The target is a host attachment protein from the Alteromonas/Salinimonas group.

Target sequence: MVGQSFLLVANRSEAKVFVLQEKGTALEFEKSWSNRFGHSSDQDIYTDKPGRQPAPSAQGHVGDSMPRKDATEQEAERFAGDVIDWLDNKRKTSKIYHIDIIAESGFLGKLRGKMNKQLEELVEKVVDKDVVNADEDRLLAYLKD

Starting binder sequence: SLEELEEEVEQELLEEFRRKYRPELRRHLGAQWARAARRARGEDGGAPTAEDRAAEAAYRRIKAEFERELERRKRELQ

In silico complex, binder last:
């Protein structure tokens, strides 16, 4: 079975997957995602509540603020999950030789948290750069080192 | 073609090296993940530790061995 190698380039707002072509000297665009349209607000959860209101948290409660993730972090985690689900489906339906990842450092952690062990075993390089909009030559340069 | 044979040799050698040096290669990757996590937390800006430097040095030695062996095997195809 002929396999492919992939490059994932991402941050919390945008992700792109390329096939590594010509022995890692060229990129072929495969898929992209954007996080700005698909996020549902956290307020959509439990709109069928029993006539009670979700009590607003005490936003002025500085001493114990942020015990839960804010909506931005929850959106970034959902986004990371969508990207990883696509990669894992590719792993299940085709042969992947390896995966390289270039992503903003905080988003790298979210991506890793969504991987199963089989997918993680395919990762060979991680570069913590926020360069999802860099051109092909710039992306390939980050992979060489 | 010769190009196809060279690609097959490279893939075989990659598989051999992944098996032979799996602990070192996984340690190097783990250091990359750990450095990214430190950078995300803002600690020291993600500067490499002594452990990171050791893992990188081991990786570079393995990579150099791979390139030398690949070149040798490619010459045997001619």
């Amino acid at each position: 079975m002929v396999g492919q190698s992939f490059l994932l380039v991402a941050n919390r707002s945008e992700a792109k997957v390329f096939v590594l072509q010509e022995k890692g000297t060229a990129l072929e665009f495969e898929k992209s995602w954007s996080n700005r349209f698909g996020h549902s607000s956290d307020q959509d959860i439990y709109t069928d509540k029993p006539g009670r209101q979700p009590a607003p948290s005490a936003q002025g409660h500085v001493g114990d603020s942020m015990p839960r993730k804010d909506a931005t972090e929850q959106e970034a985690e959902r986004f990371a999950g969508d990207v990883i689900d696509w990669l894992d489906n590719k792993r299940k339906t085709s042969k992947i030789y390896h995966i390289d990842i270039i992503a903003e450092s905080g988003f790298l952690g979210k991506l890793r948290g969504k991987m199963n062990k089989q997918l993680e075993e395919l990762v060979e390089k991680v570069v913590d750069k926020d360069v999802v909009n860099a051109d092909e030559d710039r992306l390939l340069a980050y992979l060489k080192d | 073609s010769l190009e196809e044979l060279e690609e097959e040799v490279e893939q075989e050698l990659l598989e051999e090296f992944r098996r032979k040096y799996r602990p070192e290669l996984r340690r190097h990757l783990g250091a990359q993940w750990a450095r990214a996590a430190r950078r995300a937390r803002g600690e020291d800006g993600g500067a490499p530790t002594a452990e990171d430097r050791a893992a990188e040095a081991a990786y570079r030695r393995i990579k150099a061995e791979f390139e030398r062996e690949l070149e040798r095997r490619k010459r045997e195809l001619q």

Every structure here, like every gain, loss or neutral result, is computed rather than measured.

## Mutant 1: E7L+H28W

In which direction, if any, does E7L+H28W move binding? Upward: predicted binding improves. Both edits lie in the binder's first helix. E7 has no lasting contact, whereas L7 rests against target V2, a natural pairing of nonpolar side chains. Neither H28 nor W28 holds on to the target.

Binder Q11 also gains contact with target V2 and the G3 backbone, and binder L14 meets target Y97, while binder A36 leaves target D128. The contacts point toward L7, but neither edit is tested alone. This mutant becomes the baseline.

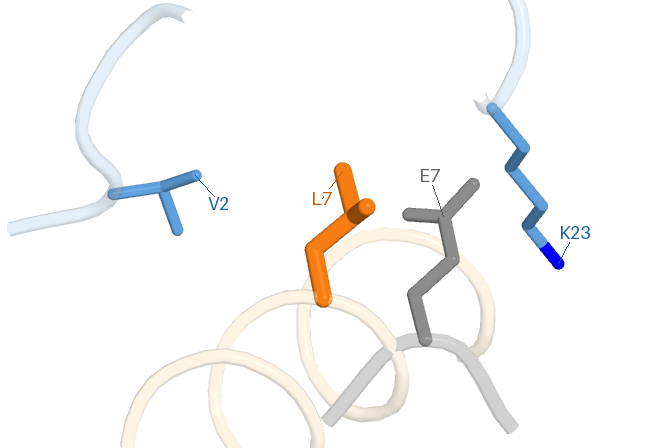
E7L is shown with target V2 and K23, with the old side chain gray, the new one orange and target residues blue. Dashes in these pictures mark polar contacts in a single prediction; a bond that most other predictions lack is treated as absent in the text.

## Mutant 2: F66M

Is the F66M mutant predicted to be the better binder? No, it is predicted to be comparable. Neither the aromatic ring nor the flexible methionine engages the target from this second-helix position. Binder Y59 and K63 pick up contacts with target E124 without evident benefit, and the baseline stays.

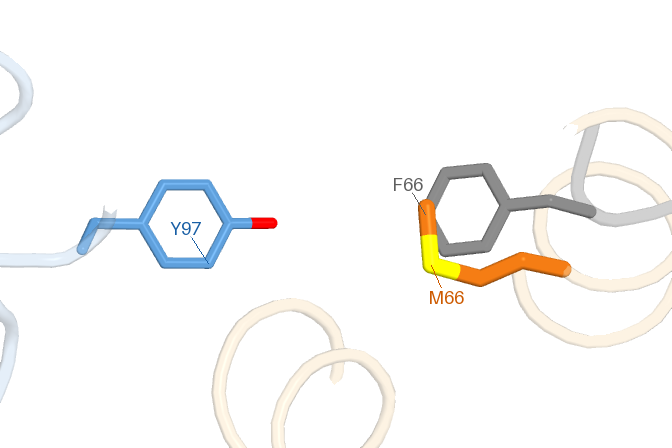
F66M is shown with target Y97.

## Mutant 3: L7K+E10N+R35H

Does L7K+E10N+R35H improve or worsen binding? It worsens predicted binding. In the first helix, charged K7 gives up leucine's packing against target V2, and N10 loses glutamate's hydrogen bond to target Y97. Binder Q11 also lets go of target V2 and G3.

H35 forms a hydrogen bond to target D128, which R35 only grazes. The losses may outweigh that gain, though the edits cannot be judged separately. None is kept.

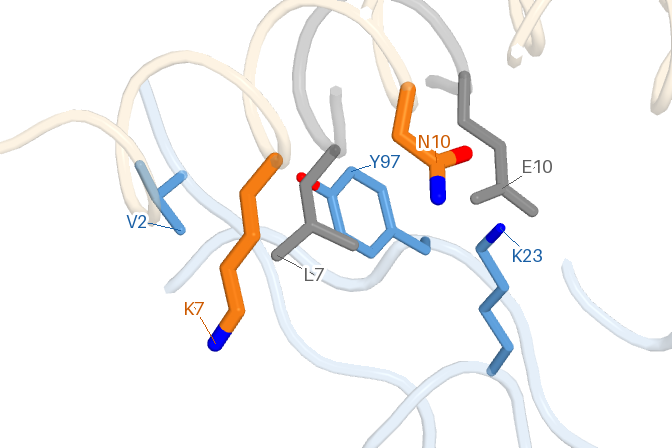
L7K and E10N are shown with target V2, K23 and Y97.

## Mutant 4: E10R

Would you expect E10R to help the binder engage the target? No, it is predicted to hinder engagement. Replacing the acid with a long, positive side chain removes the hydrogen bond to target Y97. Binder Q11 loses target V2 and G3, and binder L14 loses target Y97, suggesting that arginine unsettles this whole stretch of helix. The baseline stands.

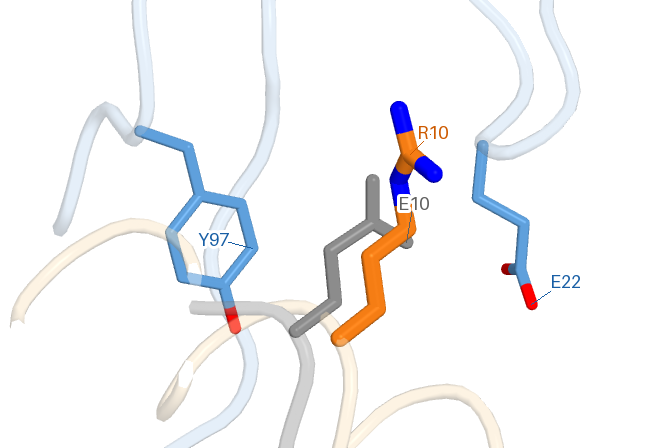
E10R is shown with target E22 and Y97.

## Mutant 5: R26E+R39Y

Which way, if at all, does binding shift with R26E+R39Y? Downward: modelled binding deteriorates. E26 cannot reproduce arginine's salt bridge to target E121. Y39 still lies against target D128 but lacks the charge to pair with it. Binder Q11 and L14 lose contacts too.

Removing positive charges opposite acidic residues is a plausible cause, but each edit's share is unknown. Both are dropped.

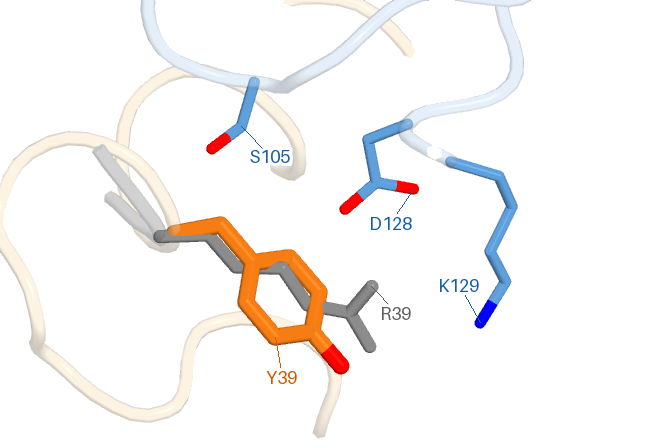
R39Y is shown with target S105, D128 and K129.

## Mutant 6: E6D

Does E6D make a better binder? No, the prediction is comparable. The edit shortens an acidic side chain early in the first helix, where neither version has a persistent target partner. Binder L14 slips off target Y97 at no apparent cost. The baseline is unchanged.

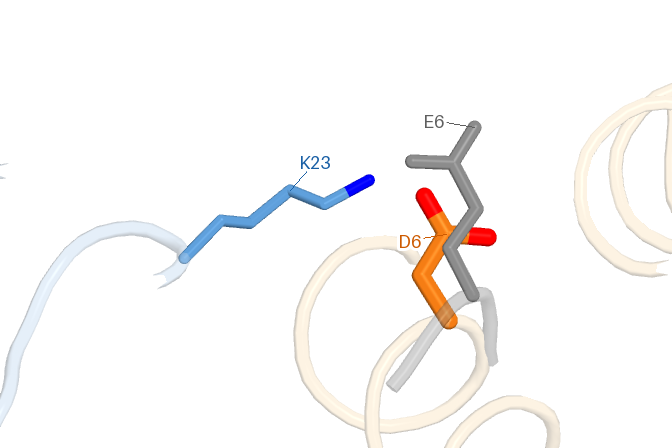
E6D is shown with target K23.

## Mutant 7: E15L

Can you tell whether E15L improves or worsens binding? Neither; it looks neutral in the prediction. E15, in the first helix, only brushes target K95, so there is little to lose, and leucine finds no partner. A salt bridge appears between binder K63 and target E124, but the edit is not kept.

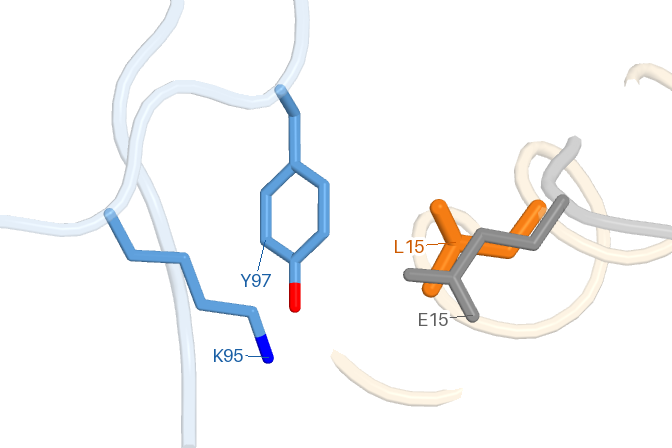
E15L is shown with target K95 and Y97.

## Mutant 8: A36K+F66L

Should A36K+F66L help engagement? No, it is expected to hinder it severely. In the baseline, the small first-helix A36 sits against target L108, while F66 makes no lasting contact. The mutant cannot be placed reliably on the target, so its contacts are unknown. A long, charged lysine may not fit where a methyl group does, although F66L could contribute. Both edits are discarded.

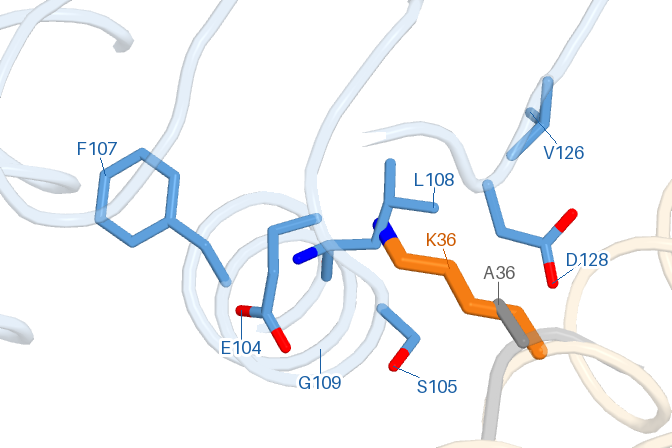
A36K, overlaid on the baseline's pose, is shown with target E104, S105, F107, L108, G109, V126 and D128.

## Mutant 9: W33F

In which direction, if any, does W33F take binding? Upward: computed binding improves. From the first helix, W33 touches a largely nonpolar patch formed by target I101, L108, R112, M115 and V126. The smaller F33 retains only target L108, R112 and V126.

Elsewhere, binder E10, Q11 and R18 gain packing against target Y97, K95 and L122 respectively, though Q11 leaves target V2. The smaller ring may let the helix settle better along its length. This mutant is the new baseline.

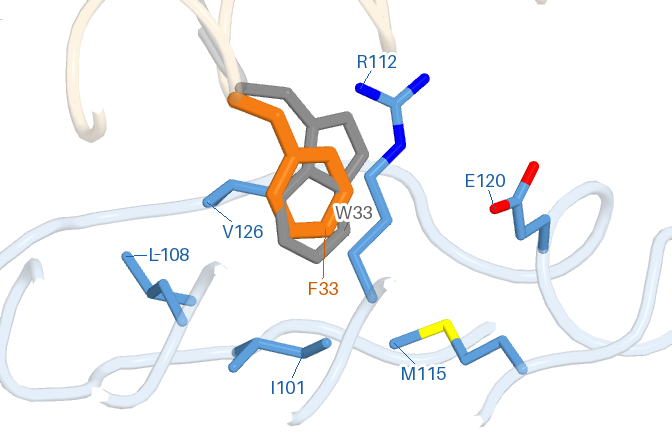
W33F is shown with target I101, L108, R112, M115, E120 and V126.

## Mutant 10: L14K+E67R

Is L14K+E67R predicted to bind better? No, it is predicted to bind about as well. Binder position 14 trades nonpolar contact with target Y97 for a salt bridge to target E124, which binder R18 also joins. Position 67, in the second helix, has no partner either way.

Binder L7 shifts from target V2 to Y97, and binder E10 loses its hold on that tyrosine. Gains and losses seem to cancel, and the baseline stays.

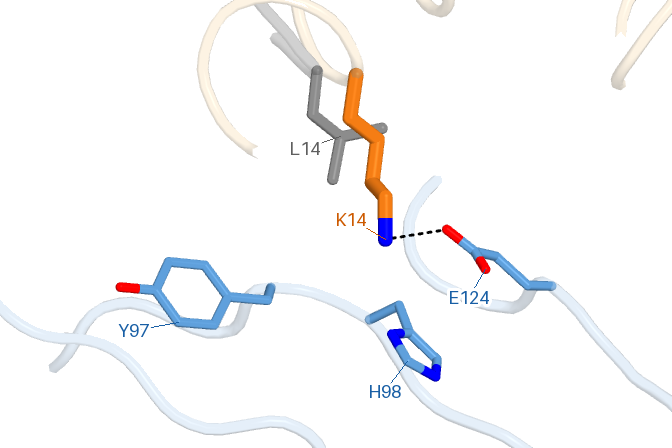
L14K is shown with target Y97, H98 and E124.

## Mutant 11: A36K+R39Y

Does A36K+R39Y improve or worsen binding? It greatly worsens predicted binding. Baseline A36 and R39 both touch target D128, with R39 forming a salt bridge. No trustworthy bound arrangement emerges for the mutant, and it is dropped. Both mutants carrying A36K fail this way, which suggests crowding at position 36, although that edit is never tested alone.

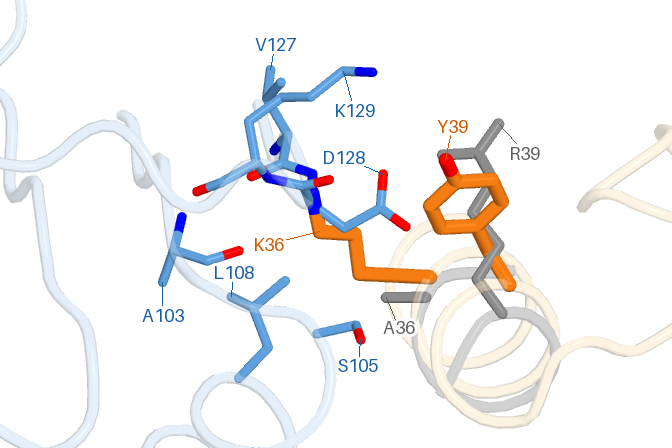
A36K and R39Y, overlaid on the baseline's pose, are shown with target A103, S105, L108, V127, D128 and K129.

## Mutant 12: E10D+L29F+Q32L

Would you expect E10D+L29F+Q32L to aid engagement? No, the prediction is a large setback. Along the first helix, the shorter D10 loses target Y97 and only skims target M1 and V2. F29 keeps leucine's contacts with target E120 and V123 and adds R112 and M115.

L32 lies along target V123 to V126 but cannot make glutamine's hydrogen bonds to the target backbone at E124 and V126. Extra packing may be a poor exchange for those bonds, though no edit is isolated. The baseline stands.

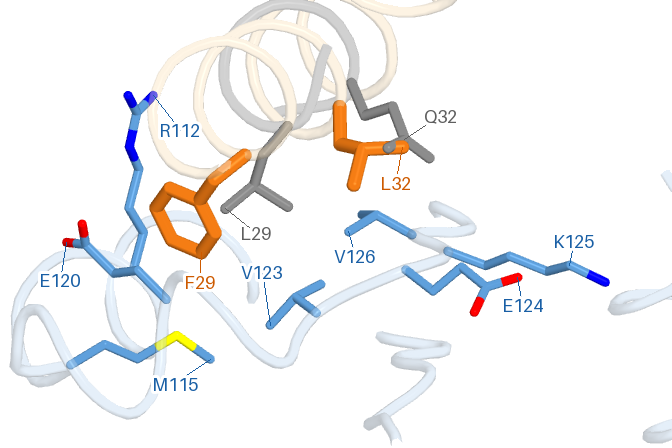
L29F and Q32L are shown with target R112, M115, E120 and V123 to V126.

## Mutant 13: E10D+Q11F+R26K

Which way, if at all, does E10D+Q11F+R26K move binding? Upward: predicted binding improves. F11 gives up glutamine's hydrogen bond to the target G3 backbone but still meets target K95 and Y97, whose hydrocarbon stem and ring can suit an aromatic neighbor. D10 loses target Y97, and K26 loses the salt bridge to target E121.

Binder L7 gains a backbone hydrogen bond to target Y97, while binder R18 and W28 gain a salt bridge and a hydrogen bond, respectively, to target E124. These gains may outweigh the losses, but no single edit can take the credit. All three enter the baseline.

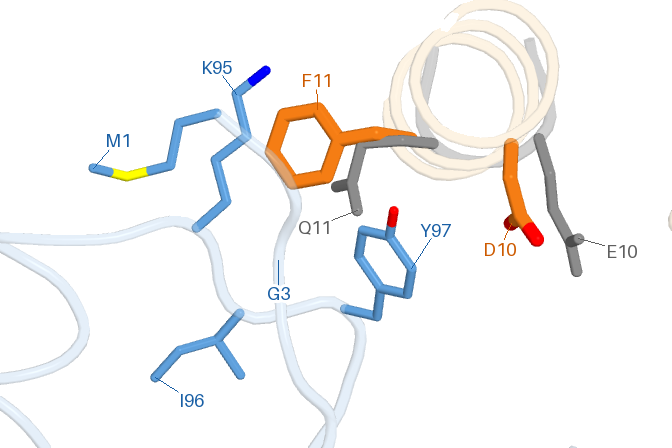
Q11F and E10D are shown with target M1, G3, K95, I96 and Y97.

## Mutant 14: Q32L+A58E+R60K

Is Q32L+A58E+R60K the better binder? No, it is predicted to be far worse. L32 still touches target V126 but forfeits the hydrogen bonds to the target backbone. In the second helix, K60 loses arginine's salt bridge to target D145, and position 58 has no partner before or after. Binder W28 and Y59 lose hydrogen bonds to target E124.

With Q32L again part of a large decline, glutamine's amide looks important. None of these edits is kept.

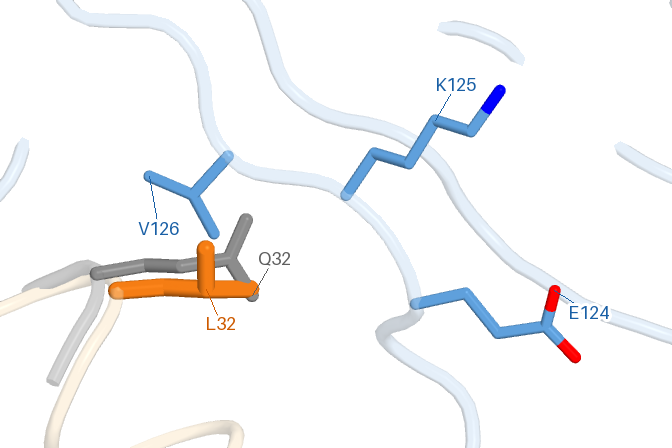
Q32L is shown with target E124, K125 and V126.

## Mutant 15: R60N

Can you tell whether R60N improves or worsens binding? Neither; the computed effect is neutral. Short, uncharged asparagine loses both the packing and the salt bridge with target D145. That pairing therefore seems dispensable, which strengthens the suspicion of Q32L in the previous mutant. The baseline keeps R60.

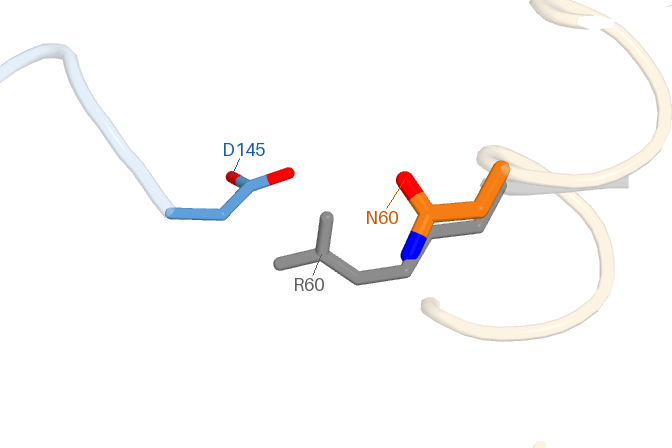
R60N is shown with target D145.

## Mutant 16: L7M

Should L7M help the binder engage the target? No, modelled engagement seems unaffected. Methionine no longer packs against target Y97, but it preserves the backbone hydrogen bond to that residue and the contact with target V2. Either nonpolar side chain appears adequate, and the baseline keeps L7.

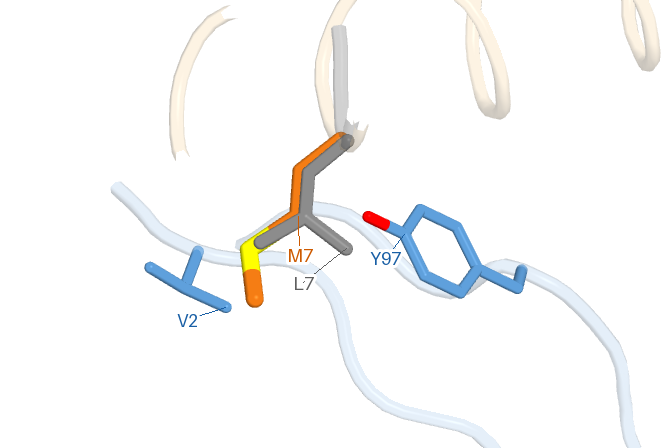
L7M is shown with target V2 and Y97.

## Mutant 17: F11W

In which direction, if any, does F11W shift binding? No shift is predicted. Tryptophan rests against target K95 and Y97 just as phenylalanine does, so the larger ring seems to be tolerated without adding anything. The baseline keeps F11.

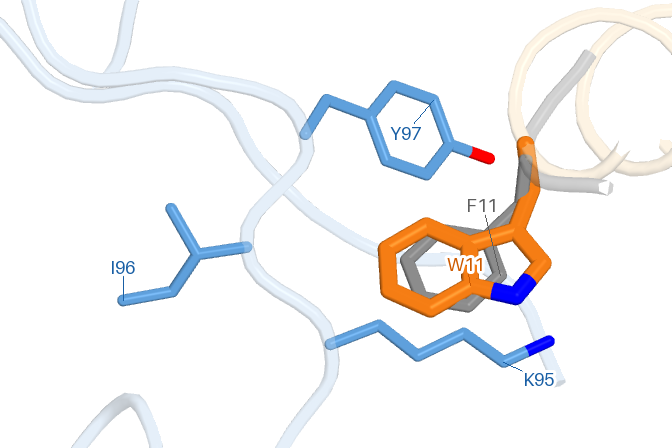
F11W is shown with target K95, I96 and Y97.

## What the predictions favor

The best design overall is mutant 13, which carries E7L+E10D+Q11F+R26K+H28W+W33F and is predicted to bind far better than the start.

Final binder sequence: SLEELELEVDFELLEEFRRKYRPELKRWLGAQFARAARRARGEDGGAPTAEDRAAEAAYRRIKAEFERELERRKRELQ

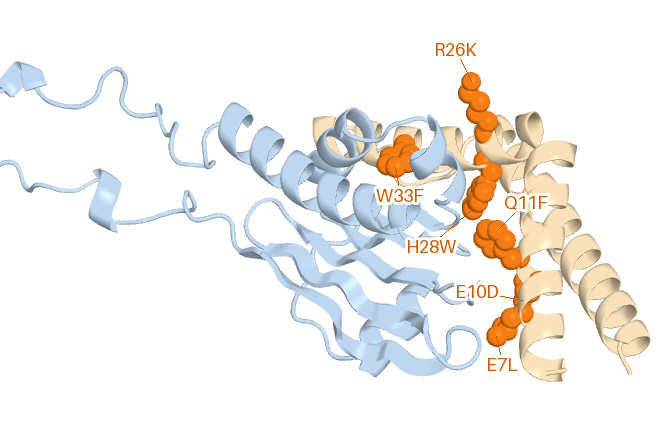
The final complex is shown with the target pale blue, the binder pale orange and side chains that differ from the start as orange spheres.

The predictions favor an interface carried mainly by the binder's first helix. At one end, they favor leucine or methionine at position 7 against target V2, and an aromatic ring at 11 against target K95 and Y97. Further along, they favor glutamine at 32 to bond with the target backbone at E124 and V126, phenylalanine over tryptophan at 33 against target L108, R112 and V126, and a small residue at 36. Binder L29 adds packing against target E120 and V123.

The best model also pairs positive binder side chains with target acids: R18 and K63 with target E124, R22 with target E121, and R39 with target D128. Not every salt bridge matters, as binder position 60 shows, and the edits tried alone at binder positions 6, 15 and 66 make little difference.

The predictions argue against arginine at binder position 10. From combined edits only, they also caution against A36K and Q32L above all, and against L7K and R26E+R39Y.